The starting design, a helical minibinder of 66 residues, sat against a set of loops on an Appr-1-p processing protein from Enterobacterales.

Target sequence, possibly a single domain: MNIVTGNLLAHDAACIVNPWNMNVFPHWLLLPAGVSRQLKKAAGPSPFRELARHGRMRPGSAVLTSGGRLNKPLIHVAGLNLLWRSTEAIVFRCTAAALALADSQGFASMAMPLIGAGTGGLSAEQSLRAIRAAAASTGSACNLHVVLWDGSDCP

Starting binder: MKTIAELVREYIEEKGRDQNGLMKLVIEAARRRGLSDAQIAATIEEEMGSSIFDLADALQELADAQ

The two are predicted to dock like this:
Amino acid sequence: MNIVTGNLLAHDAACIVNPWNMNVFPHWLLLPAGVSRQLKKAAGPSPFRELARHGRMRPGSAVLTSGGRLNKPLIHVAGLNLLWRSTEAIVFRCTAAALALADSQGFASMAMPLIGAGTGGLSAEQSLRAIRAAAASTGSACNLHVVLWDGSDCP
Amino acid sequence: MKTIAELVREYIEEKGRDQNGLMKLVIEAARRRGLSDAQIAATIEEEMGSSIFDLADALQELADAQ
Repeated sequence: MNIVTGNLLAHDAACIVNPWNMNVFPHWLLLPAGVSRQLKKAAGPSPFRELARHGRMRPGSAVLTSGGRLNKPLIHVAGLNLLWRSTEAIVFRCTAAALALADSQGFASMAMPLIGAGTGGLSAEQSLRAIRAAAASTGSACNLHVVLWDGSDCP
Repeated sequence: MKTIAELVREYIEEKGRDQNGLMKLVIEAARRRGLSDAQIAATIEEEMGSSIFDLADALQELADAQ
């Protein structure tokens, strides 16, 4: 696992993790926000239409979709519970589920933002602690890159 | 006191339809009106796939009934 500062969408990895919710509302009823908004802008609506077909996601679960115009797959993780909050346990499960999906697909690397930080109420340290613990506990062959977004714009 | 739906309308007019902002708004508004976290979570689960205004109305009705 590597921690880097930069633009998540531009990072050289085989797939990108979208910090999502329990898939409560489809993207056309309420717009994605934060990292998810940037992903939808770059990828277009197609991955989010795929995501809408999956229905409810349990906290800590993960769903694979195409990446649309990004031309690399997205892994959407349910990092928030019904109250729009997160816990280290949820972040741990999200990371483990995303790595398991990446392994099943043969992805050599995965770029991921902090999960559950900000909106979910976790500090960056709490999120990183849970991500690191999950990465250490899995036998995943996928190289996990945690990308700390430094505030650089996506055009 | 404004209704939850009125708060939603004002938020959308000022900030748009972003999921995180609107969900945090309706949850906090419901808490201020005395709903428990269990009540709020159950209502969000019932309204999955509905509009944000349907959720706001359901939370408001529940708060008014207690």

All structures, and every verdict on whether a change helped, hurt or left binding alone, were computed rather than measured. The binder's second helix lay against target F25, W84 and T119, while its third covered target L82 and L83 and reached R56. Backbone hydrogen bonds tied the binder to target V24 and L31. Each variant was made from the best design so far, called the template.

The first variant was K24R. Binder K24 had hydrogen-bonded to the backbone of target T119, close to the like charge of R85. The change was predicted to strengthen binding and entered the template. Arginine bonded to the backbone of target W84 instead, perhaps helped by its longer reach in this setting, though it remained near R85.

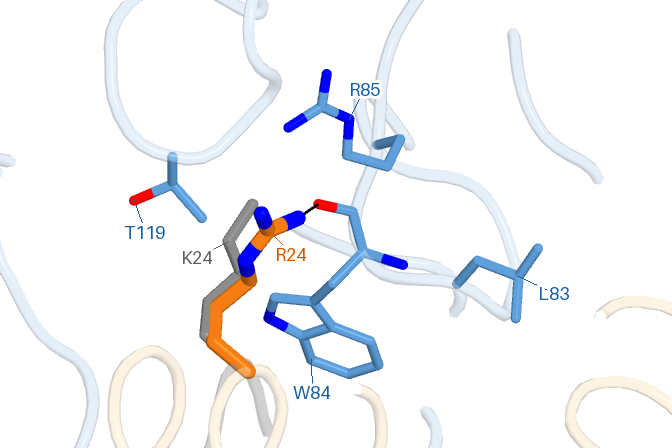
K24R, with the old side chain gray, the new one orange, and target L83, W84, R85 and T119 blue. Dashes in these pictures mark polar contacts in a single prediction; the text goes by what most predictions agree on, which may be fewer bonds.

Next came R17L, N20W and I44W. Binder R17 had shared a backbone hydrogen bond with target L31, N20 had bonded to target W84 and T119, and I44 had touched target L82. This was a far poorer predicted binder, with no reliable placement. Two bulky tryptophans may have crowded the interface.

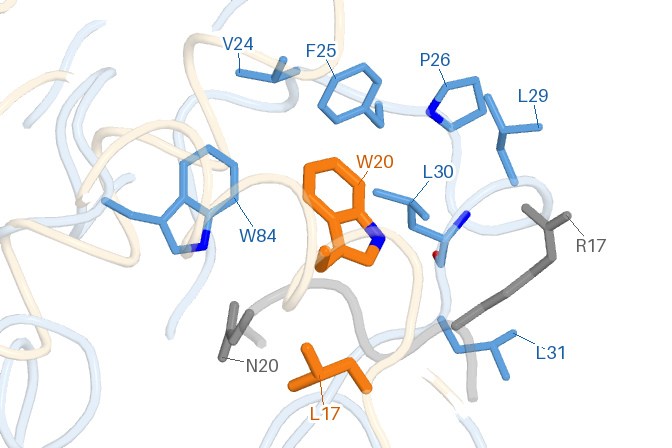
N20W and R17L overlaid on the template's pose, near target F25, L30, L31 and W84.

N20D, Q39E and S50K altered the same partner of target W84 and T119, along with Q39, which had no steady contact, and S50, which grazed target F25 and L29. Together they were predicted to stabilize the complex, and all were kept. D20 preserved both hydrogen bonds, although binder Q19 lost those to target N21 and L30. A carboxylate may accept hydrogen bonds more strongly, but its contribution was not isolated.

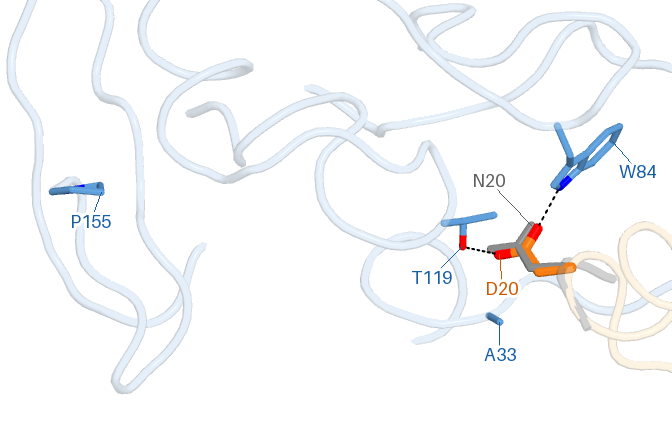
N20D beside target A33, W84 and T119.

R17L, I27Y and E45Y replaced residues that had, respectively, bonded to the backbone of target L29 and L31, rested on L83 and formed a salt bridge with R56. Predicted binding weakened sharply, and no dependable pose emerged. Losing the salt bridge while accommodating two large rings was a plausible cause.

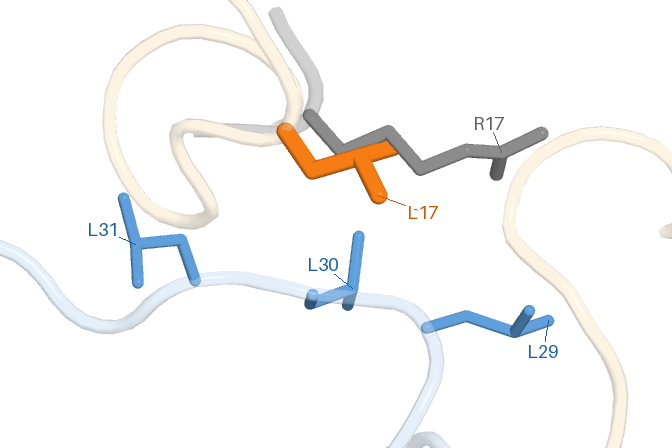
R17L beside target L29, L30 and L31.

Another variant combined R17H, M23I and G49M. Besides R17's bonds, this involved M23, lying against target F25 and W84, and G49, paired backbone to backbone with target V24. It was predicted to destabilize the complex greatly. H17 lost the bond to target L29, but I23 kept its partners and M49 added packing against target V24, F25 and P26. These contacts did not explain so large a drop, though the binder loop may have needed glycine's flexibility.

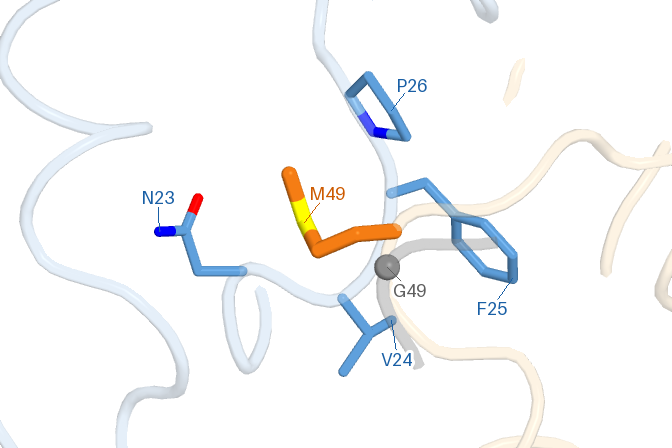
G49M beside target N23, V24, F25 and P26.

D20E, R24E, R31V and E45A followed. Binder D20 had bonded to target W84 and T119, R24 and R31 had brushed target T119 and L83, and E45 had paired with target R56. The result was a much poorer predicted binder whose position was uncertain. Lengthening one acid and removing another probably disturbed two polar anchors at once.

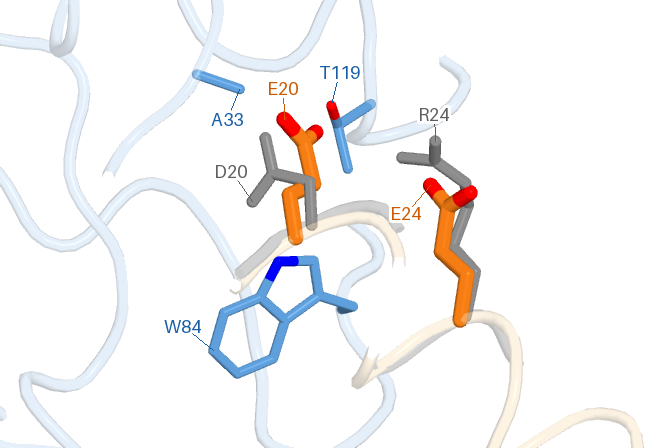
D20E and R24E overlaid on the template's pose, with target A33, W84 and T119.

D20E was also tried with L22K, I27V and I40A. Binder L22 had lightly touched target L30, while I27 and I40 had covered target L83. The set was predicted to weaken binding severely and gave no trustworthy structure. The smaller side chains may have uncovered L83, though the longer acid or new lysine could also have mattered.

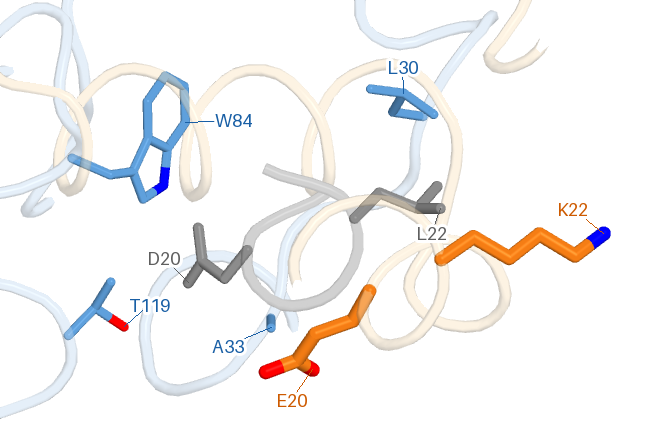
D20E and L22K overlaid on the template's pose, with target L30, A33, W84 and T119.

R24K was paired with E61R. By then binder R24 only skimmed target T119, and E61 had no lasting contact. This was a better predicted binder and became the template. K24 packed against T119 and bonded to its backbone, while R61 found no steady partner. Elsewhere, binder M48 gained contact with target M22, and R17 lost its bond to target L29. Since the opposite swap had helped earlier, either the surroundings changed the preference at 24 or E61R contributed.

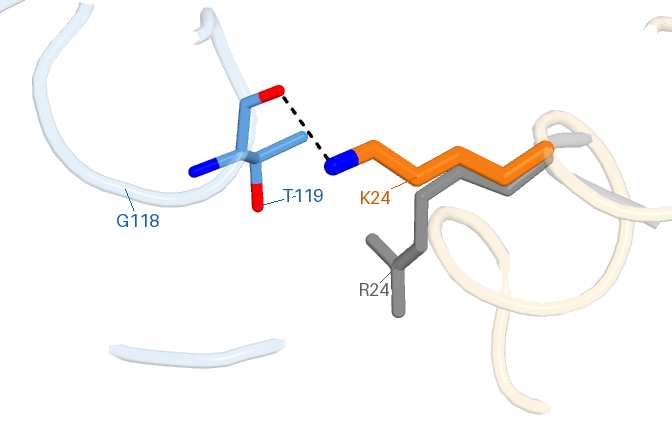
R24K beside target G118 and T119.

D37R changed a residue that had touched target L83 and formed a salt bridge with R85. Alone, it was predicted to destabilize the complex greatly, leaving no reliable pose. The likely reason was that attraction to R85 had become repulsion.

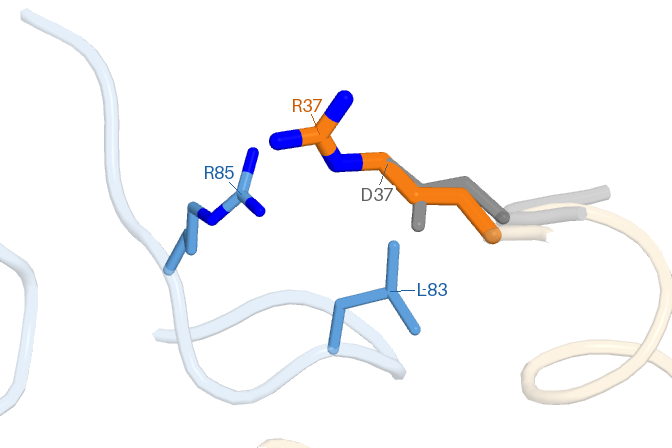
D37R beside target L83 and R85.

K24R returned alongside E28D. Binder K24 had held target T119, whereas E28 had no regular partner. Predicted binding was essentially unchanged, so the template stayed. R24 made only glancing contact with T119, and binder E45 lost its packing against target R56. The bond to T119's backbone therefore seemed dispensable.

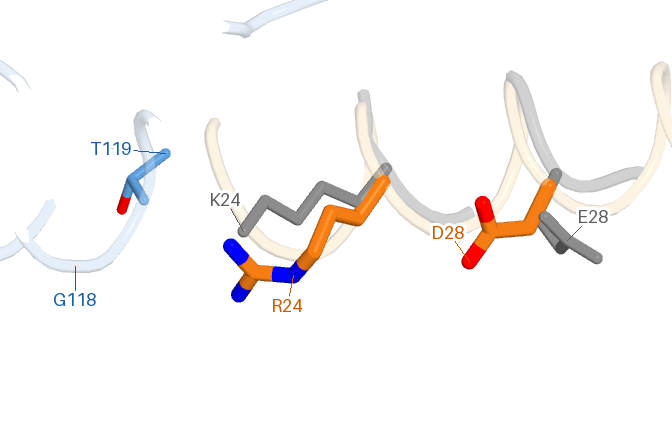
K24R and E28D, with target G118 and T119.

M23D replaced the methionine lying against target F25 and W84. Predicted binding weakened drastically, and the binder could not be placed with confidence. A short, charged side chain probably could neither fill this aromatic patch nor repay the cost of shedding its water.

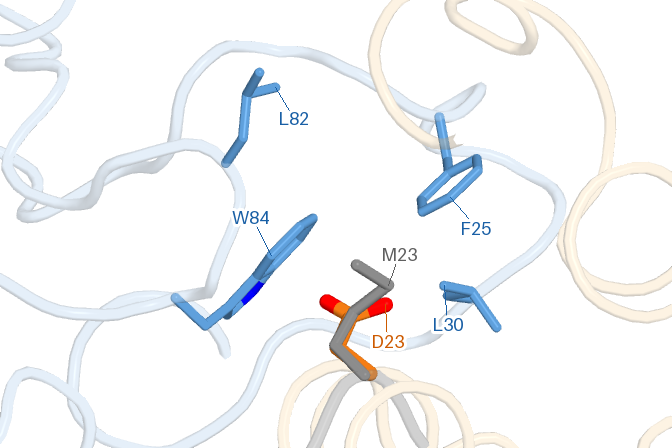
M23D among target F25, L30, L82 and W84.

Q19P and A41E came together. Binder Q19 had touched target L30 and W84 and shared a backbone hydrogen bond with L31, while A41 had met target L82 and L83. The pair made a far poorer predicted binder. E41 retained both leucines, and P19 touched target L30, L31 and P32, but the backbone bond and some packing elsewhere disappeared. Proline, which lacks an amide hydrogen, was the likelier cause.

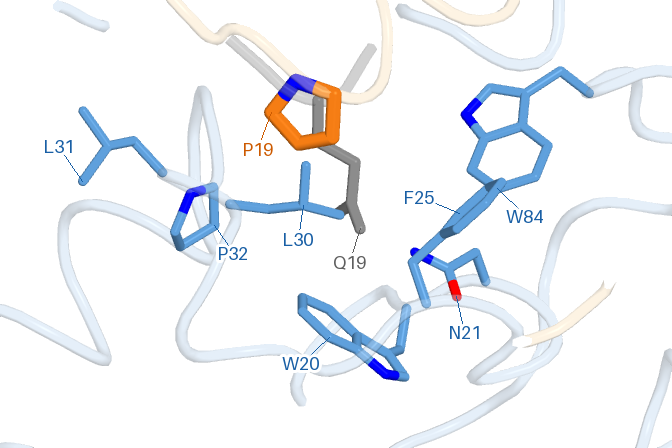
Q19P beside target L30, L31, P32 and W84.

A41M and E45D altered that same alanine and the glutamate that had paired with target R56 and touched L82. They were predicted to weaken binding. M41 still met both leucines and D45 kept the salt bridge, but packing against R56 was lost, as was binder M48's contact with target M22. The shorter acid or bulkier methionine may have loosened this edge.

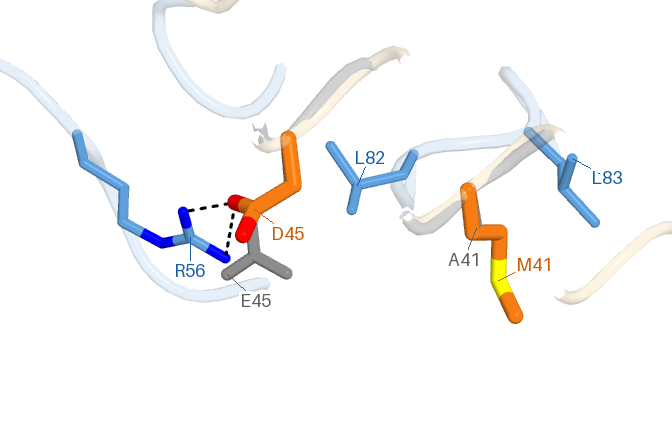
E45D and A41M, with target R56, L82 and L83.

S36T, A41E, E47K and M48F were then combined. Binder S36 and E47 had lacked steady contacts, A41 had met the two target leucines, and M48 had rested on target M22, V24 and R56. The variant was predicted to stabilize the complex, and all four changes were carried forward. F48 kept methionine's partners and added target N23 and L82, while E41 stayed on the leucines. Binder R17 regained its bond to target L29, though R17, Q19 and D20 each lost some packing. The ring plausibly filled its site better, but was never tested alone.

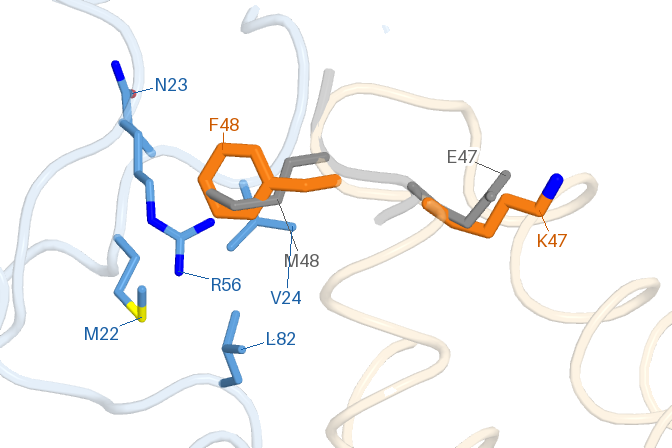
M48F and E47K, with target M22, N23, V24, R56 and L82.

M23L revisited the contact with target F25 and W84. It gave a poorer predicted binder. Leucine touched both rings, while nearby packing shifted and binder L22 lost target L30. Unbranched, flexible methionine may have fitted the rings more closely.

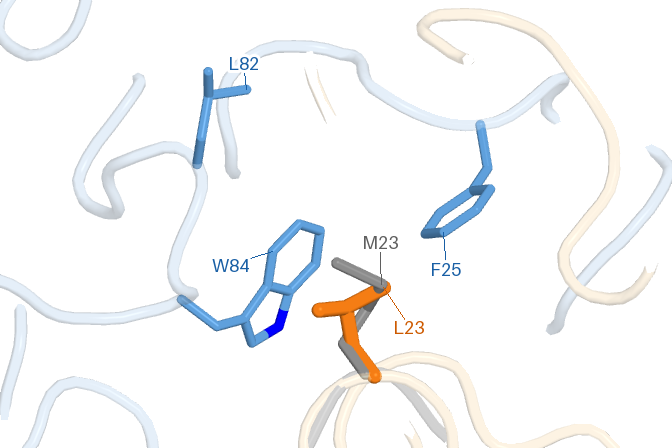
M23L beside target F25, L82 and W84.

In the variant with R17F, Q19F, E41A and I52V, binder R17 and Q19 had bonded to target L31's backbone, E41 had touched target L82 and L83, and I52 had met target F25 and L30. Binding was predicted to weaken greatly. Both phenylalanines found packing and A41 kept its partners, but V52 only grazed F25. The bonds to target L29 and L31 vanished, as did binder D20's bond to T119. Added nonpolar contact apparently could not offset these losses.

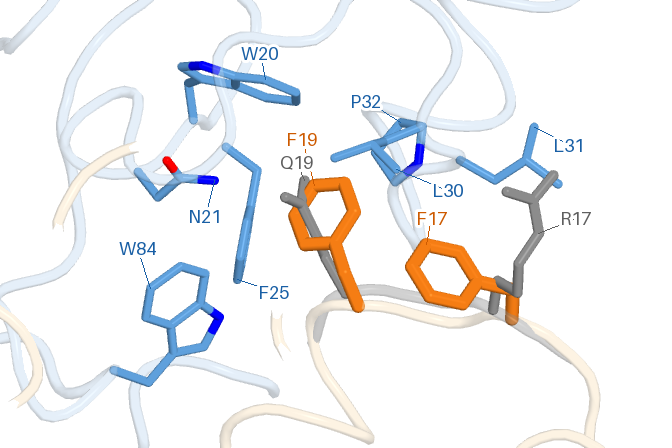
Q19F and R17F, with target W20, L30, L31, P32 and W84.

D20E, E41P, E45Y and I52R replaced, in order, partners of target W84 and T119, L82 and L83, R56 and L82, and F25 and L30. They were predicted to destabilize the complex severely, and no credible arrangement was found. A helix-breaking proline, a lost salt bridge, a longer acid and a charge on a nonpolar patch could each have contributed.

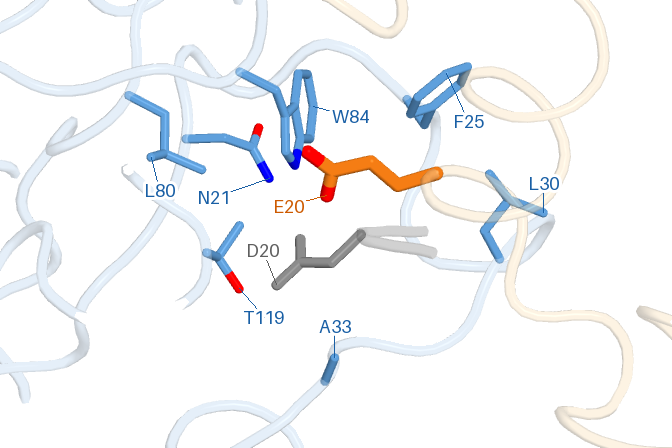
D20E overlaid on the template's pose, near target A33, W84 and T119.

The best design carried N20D, S36T, Q39E, A41E, E47K, M48F, S50K and E61R. It was a far better predicted binder than the start, with a confidently modelled interface.

Final binder: MKTIAELVREYIEEKGRDQDGLMKLVIEAARRRGLTDAEIEATIEEKFGKSIFDLADALQRLADAQ

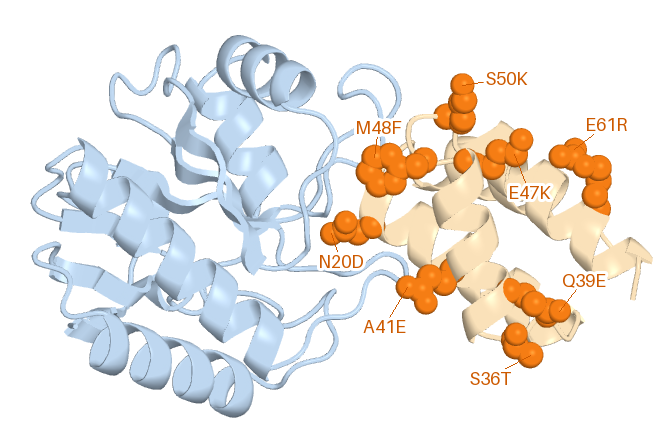
The final complex, with the target pale blue, the binder pale orange and side chains that differ from the start as orange spheres.

The predictions favored a nonpolar center: binder M23 against target F25 and W84, isoleucines 27, 40 and 44 over target L82 and L83, I52 on target F25 and L30, and F48 beside target V24. Around it, they favored a short hydrogen-bond acceptor at binder position 20 for target W84 and T119, acids at 37 and 45 facing target R85 and R56, and backbone bonds from R17 and Q19 to target L31 and from G49 to target V24. Position 24 accepted lysine or arginine. The clearest things to avoid were aspartate or even leucine at 23, and arginine at 37. Glutamate at 20 and replacements of R17, Q19, E45 or G49 also accompanied poorer predicted binding, but were tried only alongside other changes.